# An antibody Fv against Chromatiaceae hemerythrin

The starting design is an antibody Fv that sits across a mostly helical face of hemerythrin from Chromatiaceae. All structures and binding outcomes here are computed estimates, and none has been measured.

Target: MSRLLTWRNEWCLGIGALDADHRALVEALIDISLRYCPQAAAPVAFPRGVPAPGTGAASGPRGLAEALTAFGDKARAHCRREEAFMRAIGYARRAEHEEQHIVLMAKFDTMVRECRARGILVFDDIGQEWVRDWLLGHIVGCDREFARVYFSLVGMESACG

Starting design: VH: QVELVQSGAEVKKPGESLKISCKGSGYTFTHYIVGWVRQAPGKGLEWMGEIFLRFSIIEYSPSFQGQVTISADKSISTAYLQWSSLKASDTAMYYCARKDSPRKPFDYWGQGTLVTVSS VL: DIALTQPASVSGSPGQSITISCTGTSSDVGGLDSISWYQQHPGKAPKLMIYEVNKRFSGVSNRFSGSKSGNTASLTISGLQAEDEADYYCSSPGYGGLGHVFGGGTKLTVL

The predicted pose of the binder on its target:
């Protein structure tokens, strides 16, 4: 793997429920990367029912495409919580942000569909880099602006430390 | 040696169609993104859109959505930029460029294709 | 939406150091961590010089360096040479990692 995604404090929004979602997505991506990477062929002890890494998506009860589908479901649920929060506070750019979520999820779904259609079982550096950039693009690229506006509206500073 | 070779200069009239090409060599073409960048005479660089060949994902700049079509033929390592009806304002240099992933830079560039559209 | 602002021109004499700035319109644009710099000589394709703020691309002279402070990224060229006369563009991914944005470009003149 070229670089594992590790949570960084600079990604914190200061909105607890949304930060928890982002952390969970980062951890889920790390888990998928370790479980399905090419290097996961090493003989290491794994818990019963956990696929051995590096043997591909077929190494356990769930394959790479299924793991990525579940990750996408988690990301979609996060998008819905974010939109509900924006609606509740009357965020002026909510519709624009919702459109970004639609585009992001459509791109992710296309990636998963291609993985399934081509029988891609190994989560290589190119695939990992794409999903990492996809996730960070959302967190860093648009959610921070929303958080800045939110804290300006409530007259508070973000509690990210 | 990573190389992107573009098709030759074009002189066209408004309303005509055009398809220009970008052929990649020296690397696994289908593992990368090919982006298209416009530079009008004396102006700066404008990102038009891109295709991530590995997952067949195409993205357009809002300014160019519906104005052009991005496509590829993976069997000959070639990406395309296409207009159905050219306008005089389409006169520009058009570059293709490669990148690893959406947030990575364009590391290798084609030589450019000059498109001139005049009545 | 993301916009990257550069000065229209800068100049320097051979041997001097010069700095070209690139300022984002939003302080939280992730592009400041993913800022890249391109050099373009007249009639030539752009060439990648710096990526991820401060990493030099393969074959790029160590006279070129990048940095950032706050919402501004900078390209510094030390030991200025005549061949450095070119246009320089910064770039960043767009909002949400969607798309790509170039700065307006800076013309460097070597006096």
């Amino acid at each position: 793997m070229s670089r594992l995604l590790t949570w960084r404090n600079e990604w914190c929004l200061g909105i607890g429920a949304l930060d928890a979602d982002h952390r969970a997505l980062v951890e889920a991506l790390i888990d998928i990367s370790l479980r399905y990477c090419p290097q996961a062929a090493a003989p290491v002890a794994f818990p019963r029912g956990v696929p051995a890494p590096g043997t591909g998506a077929a190494s356990g009860p769930r394959g790479l495409a299924e793991a990525l589908t579940a990750f996408g479901d988690k990301a979609r649920a996060h998008c819905r919580r974010e939109e509900a929060f924006m609606r509740a506070i009357g965020y002026a750019r909510r519709a624009e942000h919702e459109e970004q979520h639609i585009v992001l999820m459509a791109k992710f779904d296309t990636m998963v569909r291609e993985c399934r259609a081509r029988g891609i079982l190994v989560f290589d550096d190119i695939g990992q880099e794409w999903v990492r950039d996809w996730l960070l693009g959302h967190i860093v690229g648009c959610d921070r602006e929303f958080a800045r506006v939110y804290f300006s509206l409530v007259g508070m500073e973000s509690a990210c430390g | 040696q990573v190389e992107l070779v573009q098709s030759g200069a074009e002189v066209k009239k408004p309303g005509e169609s055009l398809k220009i090409s970008c052929k990649g060599s020296g690397y696994t073409f289908t593992h990368y993104i090919v982006g298209w960048v416009r530079q009008a005479p004396g102006k700066g660089l404008e990102w038009m859109g891109e295709i991530f060949l590995r997952f067949s994902i195409i993205e357009y700049s809002p300014s160019f959505q519906g104005q052009v079509t991005i496509s590829a033929d993976k069997s000959i390592s070639t990406a395309y930029l296409q207009w159905s009806s050219l306008k005089a304002s389409d006169t520009a240099m058009y570059y293709c460029a490669r990148k690893d992933s959406p947030r990575k830079p364009f590391d290798y560039w084609g030589q450019g294709t000059l498109v001139t559209v005049s009545s | 939406d993301i916009a990257l602002t550069q000065p229209a021109s800068v100049s320097g004499s051979p041997g001097q150091s010069i700095t070209i700035s690139c300022t984002g319109t939003s302080s939280d644009v992730g592009g400041l961590d993913s800022i890249s710099w391109y050099q373009q000589h007249p009639g030539k394709a752009p060439k990648l010089m710096i990526y991820e703020v401060n990493k030099r691309f393969s074959g790029v002279s160590n006279r070129f360096s990048g940095s950032k402070s706050g919402n501004t990224a900078s390209l510094t060229i030390s030991g200025l040479q005549a061949e450095d006369e070119a246009d320089y563009y910064c770039s960043s991914p767009g909002y949400g990692g969607l798309g790509h944005v170039f700065g307006g470009g800076t013309k460097l003149t070597v006096l």

Heavy and light chain residues carry the prefixes H: and L:, and target residues have none. Numbering is sequential along each chain.

In CDR-H2, H:F52, H:F55 and H:I57 gather around W130, flanked by salt bridges from H:R54 to D124 and from H:E59 to K107. CDR-H3 lies along E129, W130 and D133. In CDR-L3, L:Y95 rests against G141 and C142, while L:L98 meets Q100, V103, L104 and K107.

## CDR-L3 and CDR-H2

The mutation L:G96S in CDR-L3 weakens predicted binding. Glycine skims L104, G137, H138, G141 and C142, whereas serine no longer reaches G141 or C142, and nearby L:L98 comes away from V103 and L104. The loop may need glycine's small size or backbone freedom to settle here.

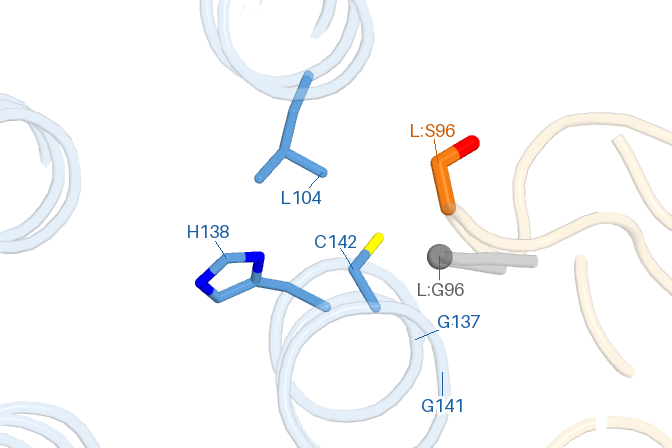
L:G96S near L104, G137, H138, G141 and C142, with the old side chain gray, the new one orange and target residues blue. Only one of the repeated predictions is pictured each time, with dashes for its possible hydrogen bonds; the text follows the consensus of the predictions, so the two can differ.

With H:R54M in CDR-H2, predicted binding is about the same. Methionine stays against I126 and gives up the D124 salt bridge, while its backbone forms a hydrogen bond to R118. That bond and new packing by H:F55 and H:I57 may offset the loss. The starting design is kept.

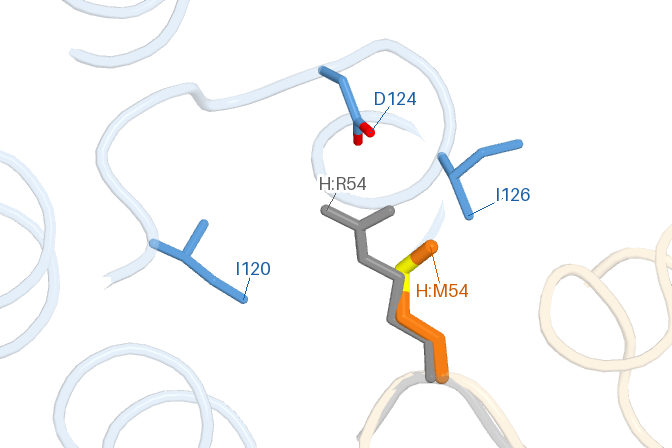
H:R54M beside target residues I120, D124 and I126.

The variant H:F52L/L:L98F has weaker predicted binding and is set aside. The smaller H:L52 still meets W130, and the bulkier L:F98 trades Q100 and V103 for W134. In CDR-H2, H:F55 leaves W130 and H:I57 leaves K107 and T110, though each finds another partner. Both mutations remain hydrophobic, which suggests a problem of shape, but their effects cannot be separated.

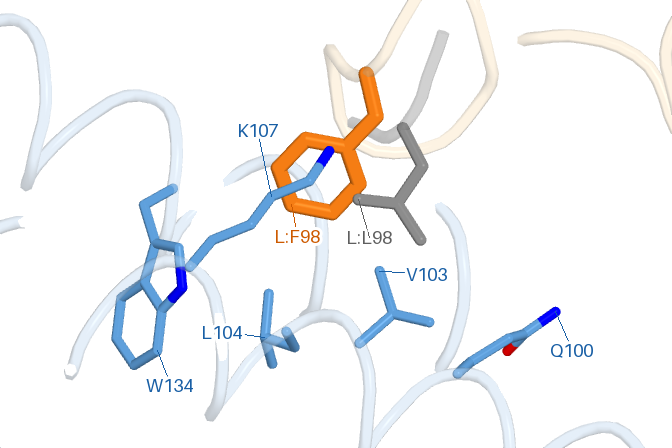
L:L98F among target residues Q100, V103, L104, K107 and W134.

## Charged positions in CDR-L1, CDR-H2 and CDR-H3

L:D33K reverses a charge in CDR-L1 and strengthens predicted binding. Neither residue has a stable target contact, so direct contacts do not explain the gain. The pose shifts, adding hydrogen bonds from the H:L53 backbone to R118 and from H:S56 to E114, while some packing is lost. A more positive binder may suit the acidic residues on this face. This becomes the best design so far.

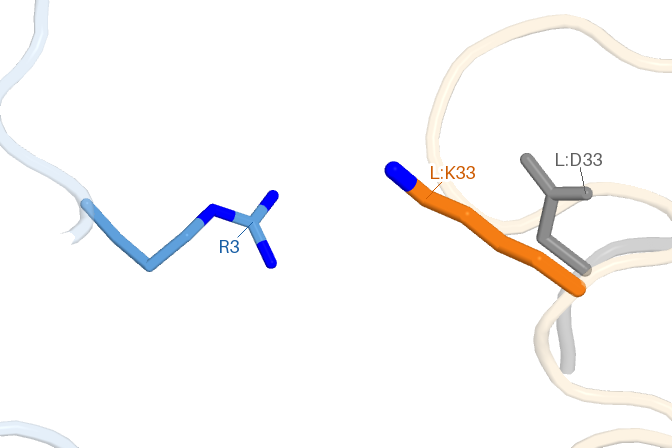
L:D33K with target R3, the old binder overlaid on the new pose.

Predicted binding is weaker with H:R54L/H:D100I, and the pair is dropped. Leucine keeps I126 but exchanges the D124 salt bridge for a backbone hydrogen bond to R118. In CDR-H3, isoleucine only grazes I126, as aspartate did. The binder shifts, losing the hydrogen bonds just gained by H:L53 and H:S56. Either mutation could be responsible.

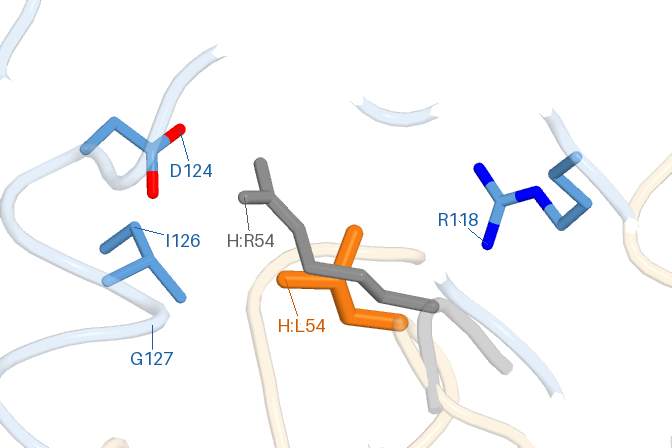
H:R54L with target residues R118, D124, I126 and G127.

H:R54Q alone makes predicted binding much weaker, so arginine stays. Arginine pairs with D124 and lies against I126, but the glutamine variant cannot be placed reliably, leaving no contacts to compare. Since methionine is tolerated in the starting design, charge is unlikely to be the whole explanation. Glutamine may fall short by offering neither a salt bridge nor a long hydrophobic surface.

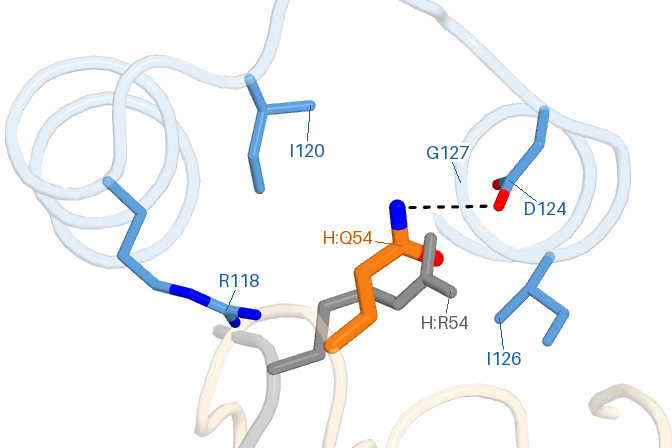
H:R54Q shown with target residues R118, I120, D124, I126 and G127.

H:D100R in CDR-H3 gives stronger predicted binding. Where aspartate merely brushes I126, arginine forms a salt bridge with E129. The pose moves again, returning H:H31 to I126 and taking H:F55 off W130. Replacing an acid with a partner for the target's glutamate is the likely benefit. The mutation joins L:D33K in the best design so far.

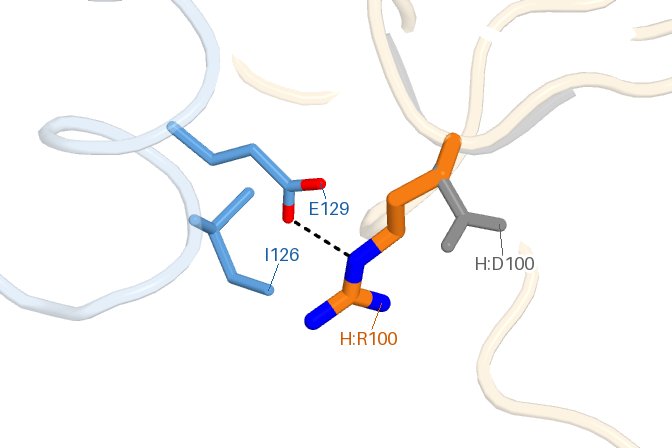
H:D100R with target I126 and E129, the old binder overlaid on the new pose.

For H:L53S/H:R103L, predicted binding is stronger, and both mutations are carried forward. In CDR-H2, serine lightly touches R118 where leucine had no lasting contact. In CDR-H3, H:L103 keeps arginine's backbone hydrogen bond to D133 and its packing against D133 and L136, then adds G137. Elsewhere, L:L32 reaches G141 and L:K33 forms a salt bridge with E10. Leucine plausibly suits the nonpolar surface at L136 and G137, although neither mutation is tested alone.

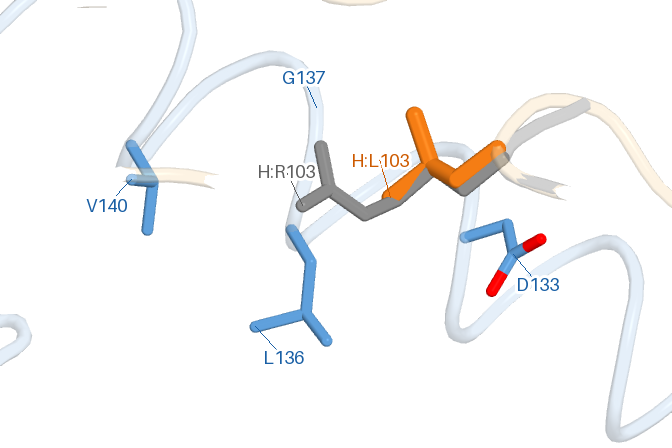
H:R103L against target residues D133, L136, G137 and V140.

## CDR-L1 and the heavy chain contacts at I126 and E129

L:L32Y leaves predicted binding essentially unchanged. Tyrosine keeps leucine's contacts with V140 and G141, and also lies against G137 and hydrogen bonds to its backbone. However, L:D28 loses its contact with G141 and L:G96 loses its backbone hydrogen bond there. The changes appear to cancel, and leucine is retained.

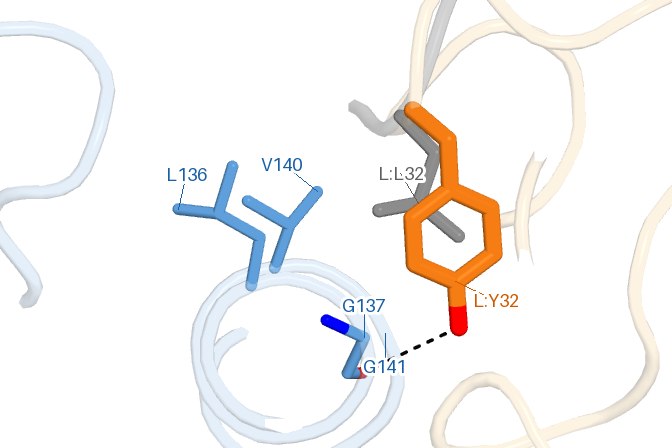
L:L32Y beside target residues L136, G137, V140 and G141.

The variant H:H31N/L:V29I is predicted to bind about as strongly as the best design so far, and does not replace it. In CDR-H1, asparagine meets I126 as histidine does. In CDR-L1, neither valine nor isoleucine engages the target consistently.

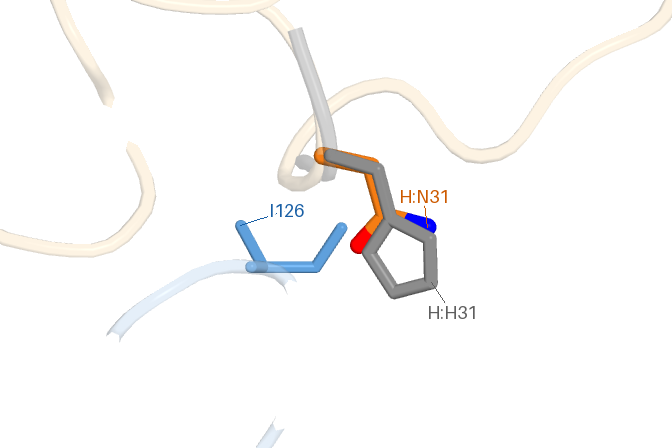
H:H31N next to target I126.

L:G31S makes no appreciable difference to predicted binding and is not kept. Glycine has only glancing contact with V140 and R144, and serine with V140 alone, so this position seems to contribute little.

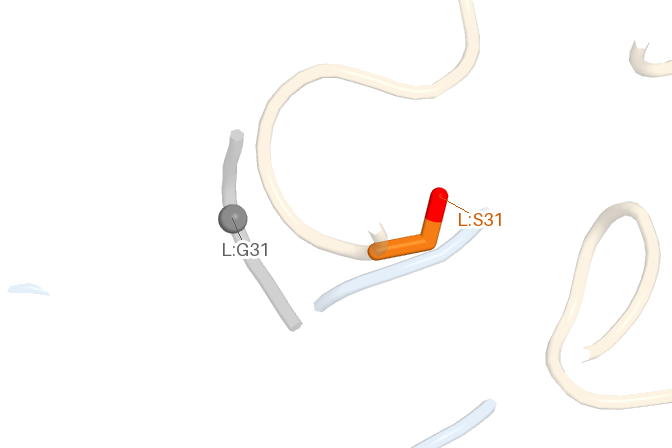
L:G31S, with the old binder overlaid on the new pose and no target residue near enough to draw.

Predicted binding holds steady with H:R100H. Histidine replaces the salt bridge to E129 with a hydrogen bond, and neighboring H:S101 also bonds to E129. This suggests that a polar partner in place of the original aspartate is enough, even without a full positive charge. Arginine remains in the design.

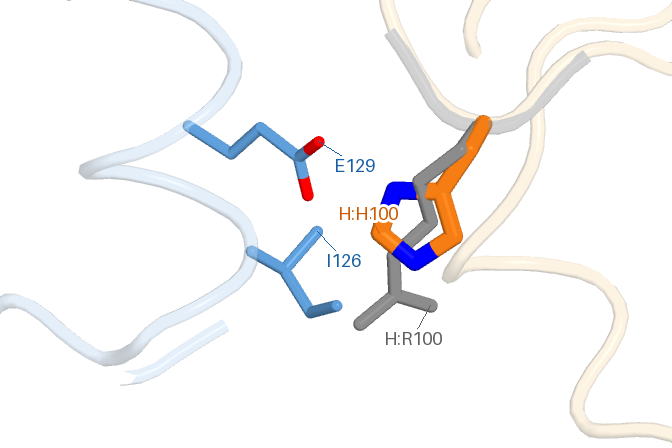
H:R100H with target residues I126 and E129.

With L:L32T, predicted binding is comparable to the best design so far, which stays as it is. The shorter threonine only brushes V140, where leucine covers both V140 and G141, and L:D28 also leaves G141. That packing appears dispensable.

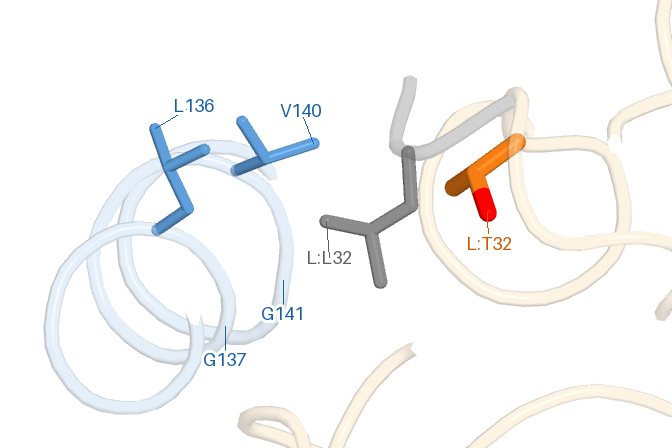
L:L32T near target residues L136, G137, V140 and G141.

L:G31I neither strengthens nor weakens predicted binding noticeably. Isoleucine rests on G141 in place of glycine's faint contacts, but L:L32 leaves V140 and G141, and the L:G96 backbone hydrogen bond is lost. One set of contacts seems to substitute for another, and glycine stays.

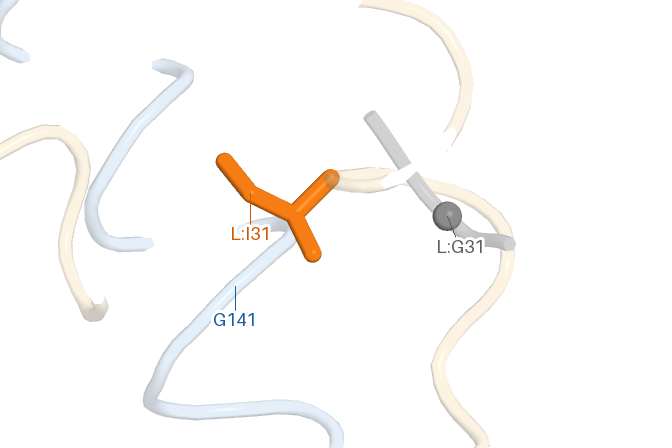
L:G31I at target G141, the old binder overlaid on the new pose.

## The tip of CDR-L3

L:Y95F has little effect on predicted binding and is not adopted. Removing the hydroxyl costs the hydrogen bond to H97, and the E96 contact goes too, but the ring lies against R93, H97, Q100 and C142. The aromatic ring probably matters more than its hydroxyl.

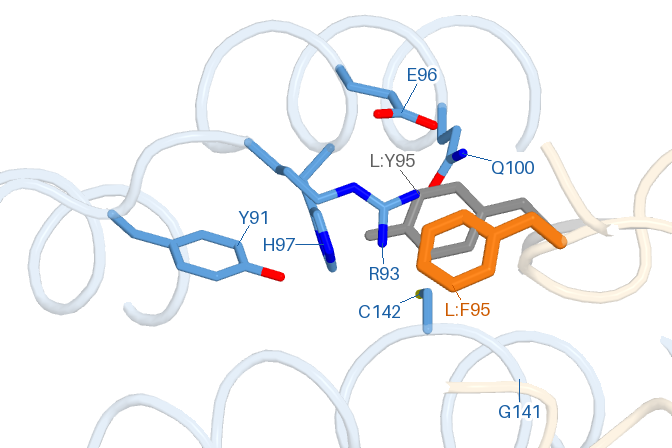
L:Y95F among target residues including R93, E96, H97, Q100 and C142.

Predicted binding stays level with L:G97A, so glycine is retained. Glycine skims G137, and alanine adds slight contact with K107 and D133. Meanwhile H:L103 loses G137, L:D28 and L:L32 lose G141, and L:L32 gains L136. The interface seems to absorb the methyl group by rearranging.

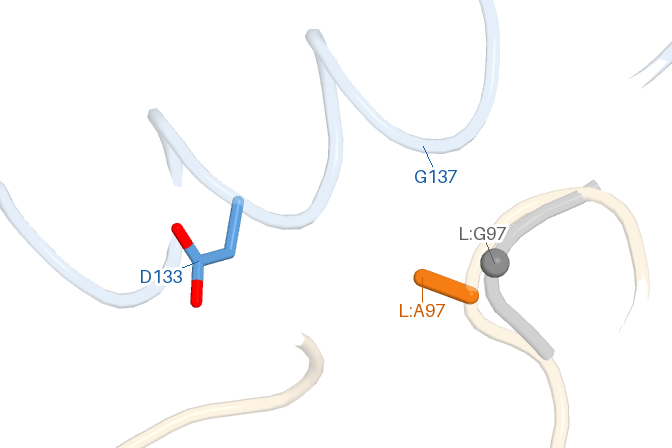
L:G97A beside target residues D133 and G137.

## The interface as a whole

The best design overall is H:L53S/H:D100R/H:R103L/L:D33K. Its predicted binding is much stronger than that of the starting design, and its interface is modelled with confidence.

Final design: VH: QVELVQSGAEVKKPGESLKISCKGSGYTFTHYIVGWVRQAPGKGLEWMGEIFSRFSIIEYSPSFQGQVTISADKSISTAYLQWSSLKASDTAMYYCARKRSPLKPFDYWGQGTLVTVSS VL: DIALTQPASVSGSPGQSITISCTGTSSDVGGLKSISWYQQHPGKAPKLMIYEVNKRFSGVSNRFSGSKSGNTASLTISGLQAEDEADYYCSSPGYGGLGHVFGGGTKLTVL

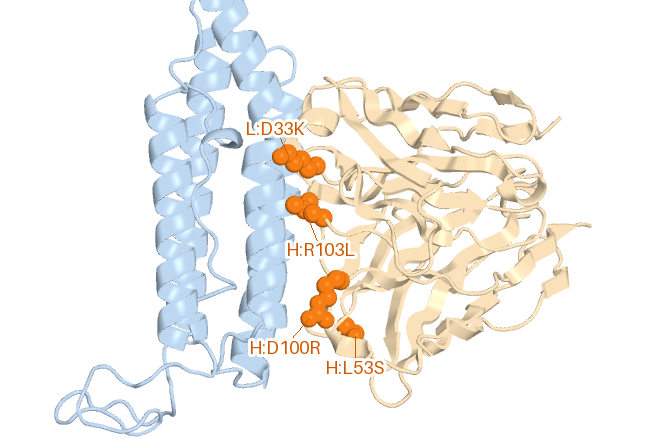
The final complex, with the target pale blue, the binder pale orange and side chains that differ from the start as orange spheres.

The predictions favor a hydrophobic center, with H:F52, H:F55, H:I57 and H:P102 covering the patch around M111, I126 and W130, and L:L98 lying along the helix from Q100 to K107. Around that center, they favor complementary charges: H:R54 at D124, H:E59 at K107, L:K33 near E10, and arginine or histidine at H:100 facing E129. Leucine at H:103 keeps the backbone bond to D133 and covers L136 and G137, though its support comes only in combination with serine at H:53.

In CDR-L3, the favored pattern is tyrosine or phenylalanine at L:95 followed by glycine at L:96, whose backbone bonds to G141. Positions L:31, L:32 and L:97 accept the substitutions tried without a predicted gain. The predictions argue against aspartate at L:33 or H:100, serine at L:96, the pairs H:F52L/L:L98F and H:R54L/H:D100I, and above all glutamine at H:54.